Replacements in a minibinder against a DsrE family protein

The target was a DsrE family protein from Thermoprotei. Its binding site spanned two helices and the neighbouring strands and loops, mixing tyrosine and methionine side chains with charged groups and exposed backbone. Nothing was measured at the bench: all structures and all effects on binding were computed.

Target sequence: MPNCRENIKRQPPSELTMTKVLFLVVSGDEKMDLALTMAANAVTKKLYEDLKVIFFGPSEERLLKLEGPAKDNFEKLLSGGAIDSSCVNYANNKGIKDAIAKLNVKLMPAGDRLSYYLNNGYQVVTF

Starting binder, 89 residues: MLYRLRRRLARRLSPEDQAAVEAAVDRAEREGTEDALLAFTMSTRPSRLSPRERRLNILVGDVAIQAGAGRAGVLEAKLEEFARFLEAQ

Structure prediction before any mutation:
Amino acid sequence: MPNCRENIKRQPPSELTMTKVLFLVVSGDEKMDLALTMAANAVTKKLYEDLKVIFFGPSEERLLKLEGPAKDNFEKLLSGGAIDSSCVNYANNKGIKDAIAKLNVKLMPAGDRLSYYLNNGYQVVTF
Amino acid sequence: MLYRLRRRLARRLSPEDQAAVEAAVDRAEREGTEDALLAFTMSTRPSRLSPRERRLNILVGDVAIQAGAGRAGVLEAKLEEFARFLEAQ
Repeated sequence: MPNCRENIKRQPPSELTMTKVLFLVVSGDEKMDLALTMAANAVTKKLYEDLKVIFFGPSEERLLKLEGPAKDNFEKLLSGGAIDSSCVNYANNKGIKDAIAKLNVKLMPAGDRLSYYLNNGYQVVTF
Repeated sequence: MLYRLRRRLARRLSPEDQAAVEAAVDRAEREGTEDALLAFTMSTRPSRLSPRERRLNILVGDVAIQAGAGRAGVLEAKLEEFARFLEAQ
């Protein structure tokens, strides 16, 4: 009696790769705090091959006001090199470029950085 | 380390892209700025790169980002990660 496993058409072996993830953090409310928690935990537990964070929009204003666990998680991500950038155009329009730069966050056009990671095979999770 | 890195990337490029790399390298050396290097990493088409070259490109971009962000400890850690990557290959 043939083994059922022998009769099942096998998919070609795929290369075992871990996901590369970009957290695009837009929200300037508690959703941002949850994103920072999830990102910090993911880095600690090495859940992904790589994790990067881009701040784009209202989150850039909240970045200046972080307190408690959200601030701690941001600092952990920053010190680990997971923070890619904050959108320079939004920051300029809101007059907060210098304040963000003082947090040691690179200012870049978010569209350029987002497309860069997408073209390098990152999957995007938006908050 | 940056000199060795940028010359390695340039060997894999078309003549016009190689000229752009040389210009970005010259500018970075004159100005002491990582912006030219970062711009180069974003202009390189990943579809033309091997998996190792894509990882290299990401690591160069990471170094440029952290150098531009101004956190010396994070920059140093990224430079060490990059150096170990080059030595492992």

In the starting model, binder L38 and M42 in helix 3 lay against target M108, and binder P46 in the following loop met target N119 and N120. From helix 4, I58 sat among the target's Y116, Y117, N120 and Y122, D62 paired with its K52, and I65 rested on its D84, K106 and R113. Each candidate was made from the best binder so far, the incumbent, and compared with it.

For binding to the target, R8E was predicted to be beneficial. Neither side chain at this position in helix 1 kept contact with the target, and a backbone hydrogen bond between binder N57 and target Y116 disappeared, so the contacts did not explain the gain. Glutamate may have eased repulsion within an arginine-rich helix. This candidate became the incumbent.

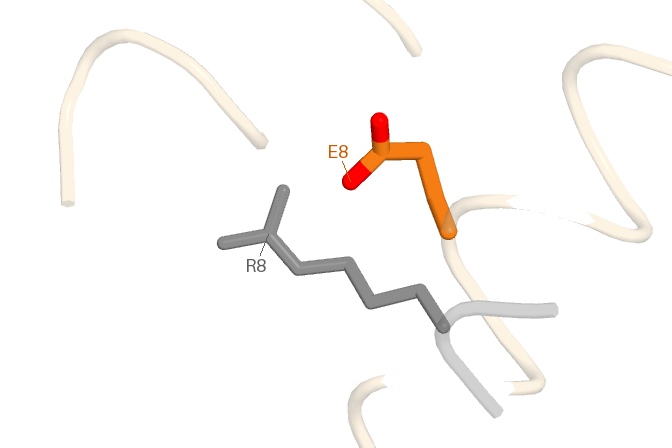
R8E, with the old binder laid onto the new pose, the old side chain gray and the new one orange; target residues, blue in other close-ups, are too distant to be drawn. The close-ups each come from a single predicted structure, whose polar contacts are dashed; a bond that most other predictions lack is treated as absent in the text.

Once I58Q was introduced, the modelled interaction weakened greatly. The isoleucine in helix 4 had lain against target Y116 and N120, whereas the glutamine variant could not be placed reliably. An amide is costly to remove from water and was probably a poor substitute for hydrocarbon beside the tyrosine ring. I58 stayed.

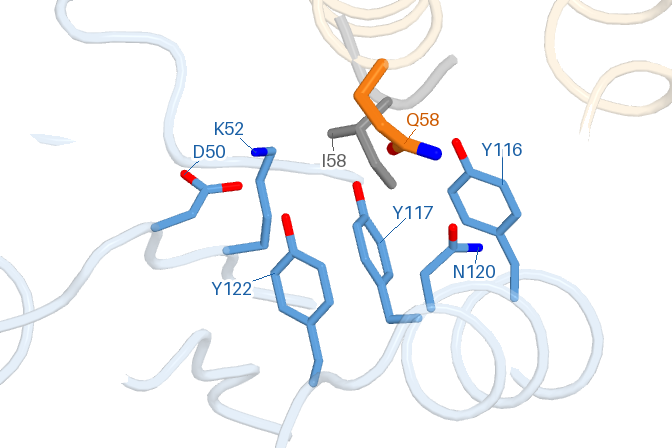
I58Q laid onto the earlier design's pose, with target Y116, Y117, N120 and Y122.

With M42S in the sequence, predicted affinity was lower. Methionine had reached from helix 3 to target D112, R113 and Y116, while serine only grazed the latter two. The short polar side chain apparently could not cover that stretch of target helix, and the incumbent stood.

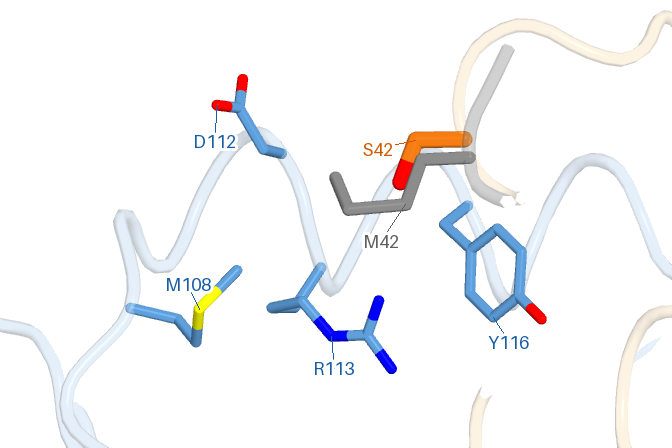
M42S beside target M108, D112, R113 and Y116.

R54T was computed to be strongly detrimental to binding and was dropped. The arginine in helix 4 had made only glancing contact with target N120, too little to explain why the candidate had no dependable pose. Threonine branches close to the backbone and may have unsettled the helix.

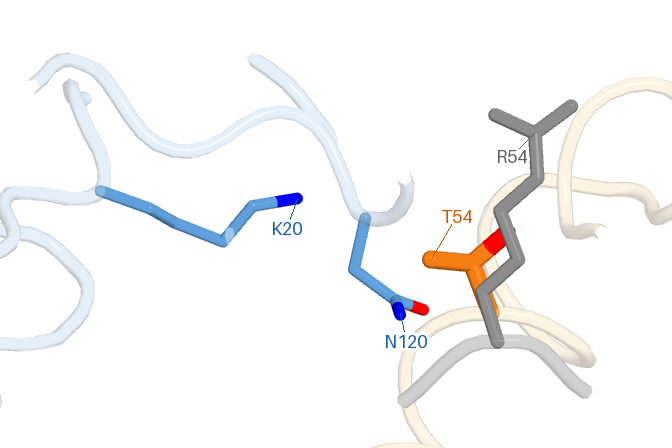
R54T with target K20 and N120.

Once T41L/G70M was introduced, the predicted interaction weakened sharply. Binder T41 in helix 3 had brushed target Y116, and binder G70, in a loop, had brushed target N104; afterwards no convincing complex emerged. Leucine might have crowded the interface, or methionine might have strained a turn suited to glycine, but the two effects could not be separated. Neither replacement was kept.

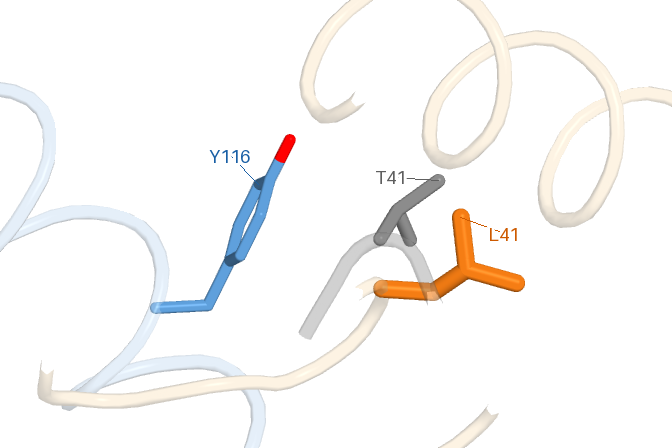
T41L beside target Y116.

With G68K in the sequence, affinity was expected to be much lower. The loop glycine had scarcely met target K106, whereas the new lysine lay against it, bringing two positive charges together. Binder I65 also lost contact with target D84, and binder A69 lost its backbone hydrogen bond to target N104. Repulsion and added bulk plausibly disturbed this edge of the site, and the glycine remained.

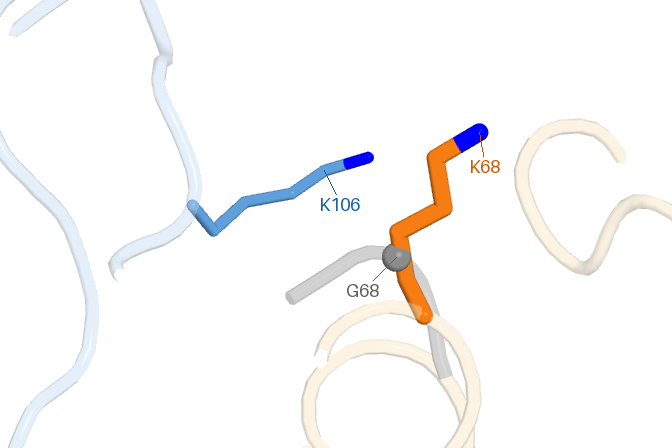
G68K beside target K106.

For predicted binding, P51Y/V74P was highly detrimental. P51 in helix 4 had no lasting target contact, while V74 in helix 5 had rested on target S79. The candidate's position on the target was uncertain, and it was discarded. Proline lacks the amide hydrogen used in helical bonding, making V74P a reasonable suspect, although the tyrosine could also have contributed.

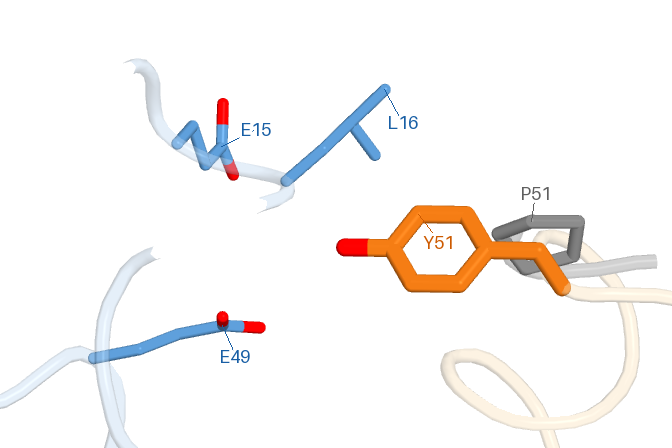
P51Y laid onto the earlier design's pose, with target E15, L16 and E49.

Once D17F/R55K was introduced, the modelled interaction strengthened. Position 17 in helix 2 had no persistent target contact before or after. In helix 4, R55 had skimmed target D50 and Y122, and K55 instead skimmed target E49, keeping a positive charge near an acidic patch. Binder D35 lost its salt bridge to target K106. These changes offered no clear explanation, and neither replacement could be credited alone. Both joined R8E in the incumbent.

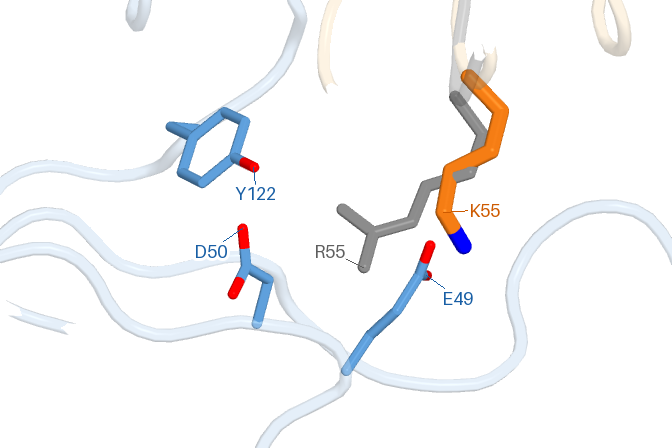
R55K with target E49, D50 and Y122.

With P46A in place, computed affinity fell. The loop proline had fitted against target N119 and N120, which alanine only just reached. The ring probably supplied both contact surface and a restraint on the loop's shape, and it was retained.

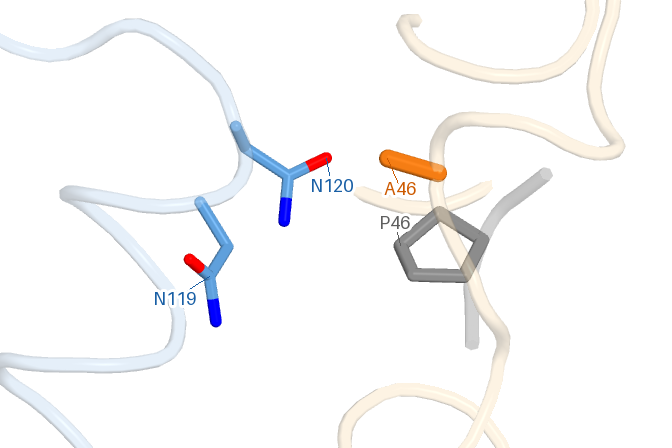
P46A beside target N119 and N120.

For binding, T41R was predicted to be severely detrimental. The threonine in helix 3 had touched target Y116 only lightly, yet with arginine the binder had no trustworthy placement. Limited room at this position would fit both this result and the earlier candidate containing T41L; repulsion from nearby target R113 might have added to the cost here. The incumbent was unchanged.

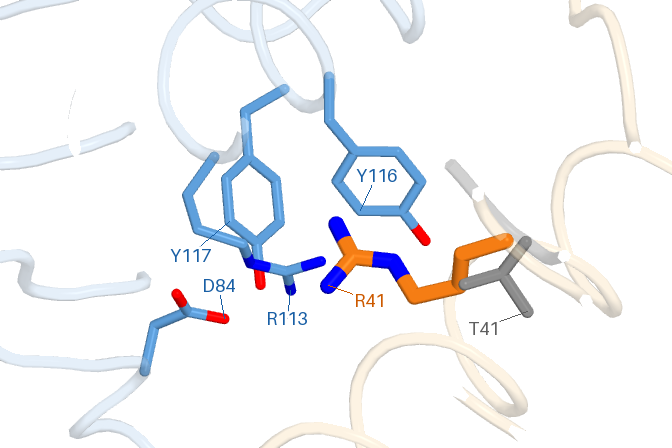
T41R laid onto the earlier design's pose, with target D84, R113, Y116 and Y117.

Once R6I was introduced, the predicted interaction grew stronger. Neither residue at this helix 1 position held a target contact, but the interface shifted. Binder I58 gained contact with target Y122, binder I65 reached target M108, and binder Q66 formed a hydrogen bond to the backbone of target G81. In exchange, the binder lost the salt bridge from E34 to target K106, the contact of M42 with target M108, and the backbone hydrogen bond from A69 to target N104. The benefit was presumably indirect, perhaps arising from how the binder's helices settled together. R6I was carried forward.

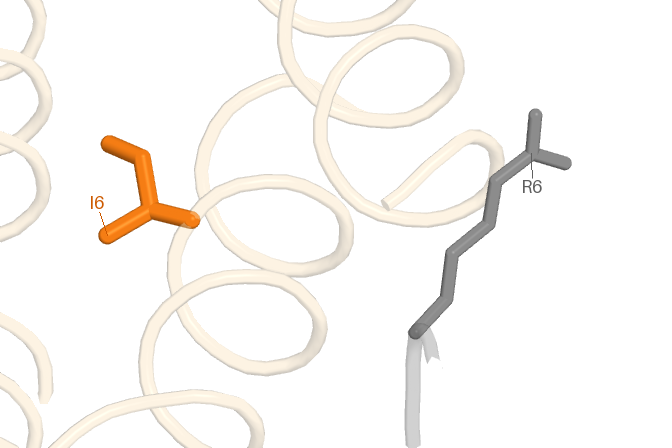
R6I, with the old binder laid onto the new pose and no target residue near enough to be drawn.

With M42F/I65R in the sequence, expected affinity was far lower. M42 in helix 3 had contacted target D112 and R113, and I65 in helix 4 had nestled among target D84, K106, M108 and R113. No reliable arrangement was found for the candidate. Arginine near two positive target side chains could have been unfavorable despite the aspartate, as could a rigid ring in place of flexible methionine. Neither was tested alone, and both were dropped.

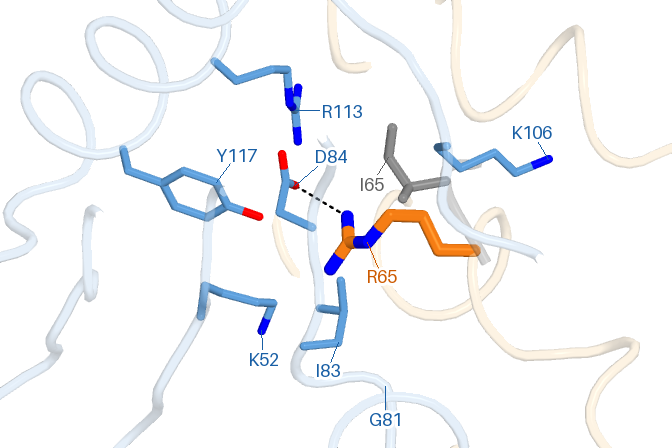
I65R with target residues including D84, K106 and R113.

Q66L was detrimental to modelled binding. The glutamine in helix 4 had both lain against target G81 and hydrogen bonded to its backbone. Leucine kept the contact but could not make the bond, which likely accounted for the decline. A close approach of like charges, binder E81 and target E15, also disappeared, evidently without compensating. Q66 stayed.

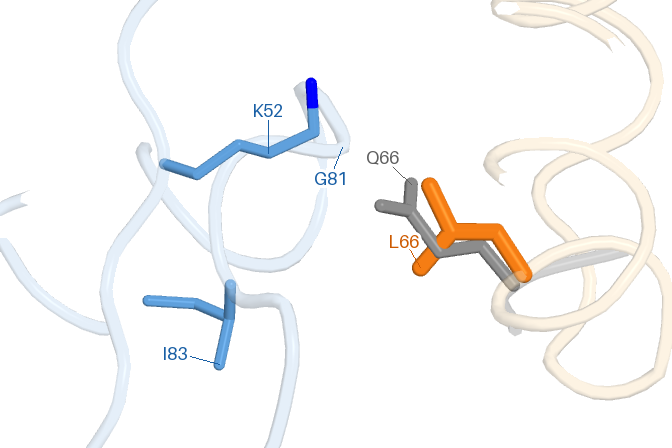
Q66L with target K52, G81 and I83.

Once I58F/I65Q was introduced, the computed interaction weakened drastically. These helix 4 isoleucines had covered two patches, I58 on target Y116, N120 and Y122, and I65 on target D84, K106, M108 and R113. Without them the binding geometry was poorly defined. Phenylalanine may have been too large, or glutamine too polar for a surface formed partly by methionine and the carbon stems of charged residues. The pair was set aside with their shares unresolved.

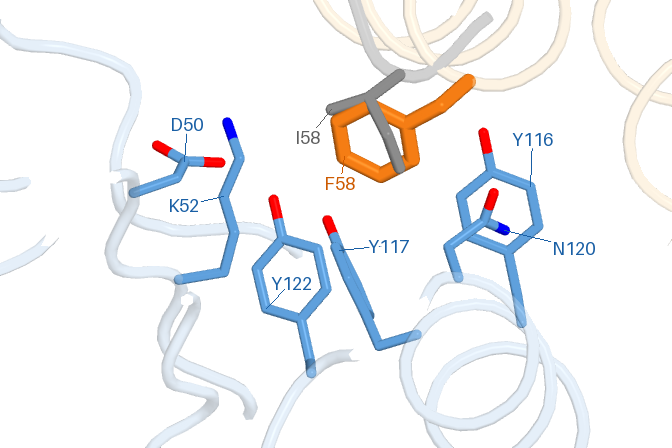
I58F with target Y116, Y117, N120 and Y122.

With I58L in the sequence, predicted affinity was essentially unchanged. Leucine met the same target residues, Y116, N120 and Y122, and binder Q66 gained a hydrogen bond to the backbone of target I83. Set beside the glutamine and phenylalanine candidates, this suggested that a medium-sized aliphatic group mattered more than its exact branching. The incumbent kept isoleucine.

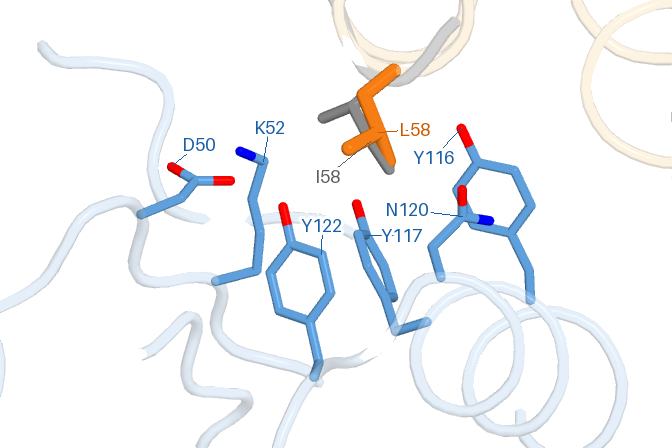
I58L with target Y116, Y117, N120 and Y122.

For binding to the target, R52V was predicted to be about neutral. Both side chains at this helix 4 position made only marginal contact with target L16, which probably explained the tolerance. Binder K78 gained a hydrogen bond to the backbone of target G81 without a clear overall advantage, and the replacement was not adopted.

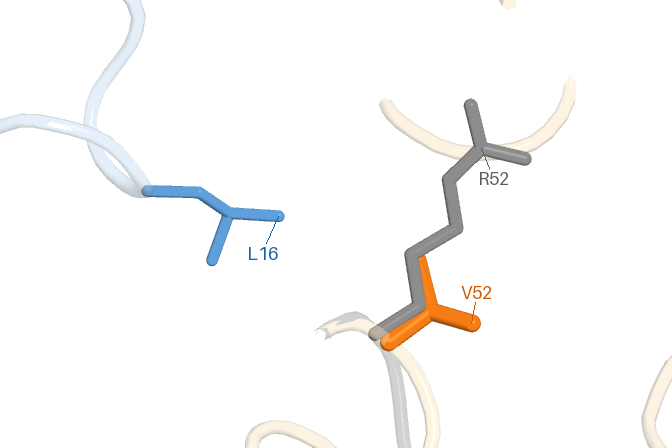
R52V beside target L16.

The best design overall carried R6I/R8E/D17F/R55K. It was predicted to bind far better than the starting binder, with a confidently modelled interface in which binder K55 formed a salt bridge to target E49.

Final binder: MLYRLIRELARRLSPEFQAAVEAAVDRAEREGTEDALLAFTMSTRPSRLSPRERKLNILVGDVAIQAGAGRAGVLEAKLEEFARFLEAQ

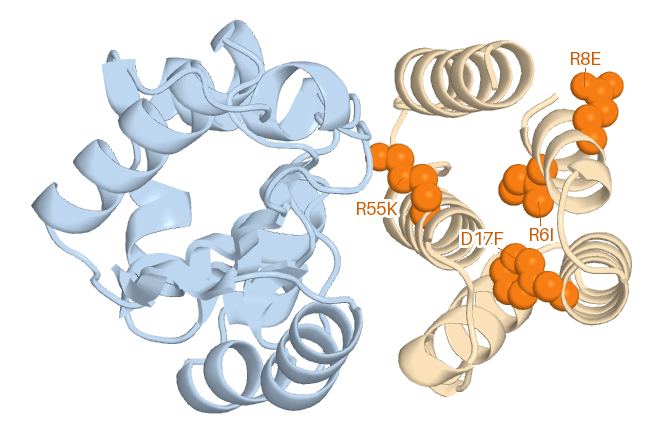
The whole final complex, with the target pale blue, the binder pale orange and the side chains that differ from the start as orange spheres.

Against this target, the predictions favored a nonpolar binder face on helices 3 and 4: isoleucine or leucine at 58 against the target's tyrosines, methionine at 42 across its D112 and R113, and proline in the connecting loop at 46 against its N119 and N120. Isoleucine at 65 lay centrally, though it was only replaced alongside other changes. Around this face they favored glutamine at 66 for bonding to target backbone. Binder D62 and K55 complemented target K52 and E49, but their individual contributions were untested.

The predictions also favored keeping threonine at 41, arginine at 54 and glycine at 68. They argued against a polar side chain at 58, shortening 42 or 46, and placing a positive charge beside target K106, and less certainly against bulk at 70 or proline at 74. Every improvement left the central side chains in place and included a replacement in helix 1 or 2, away from direct contact with the target.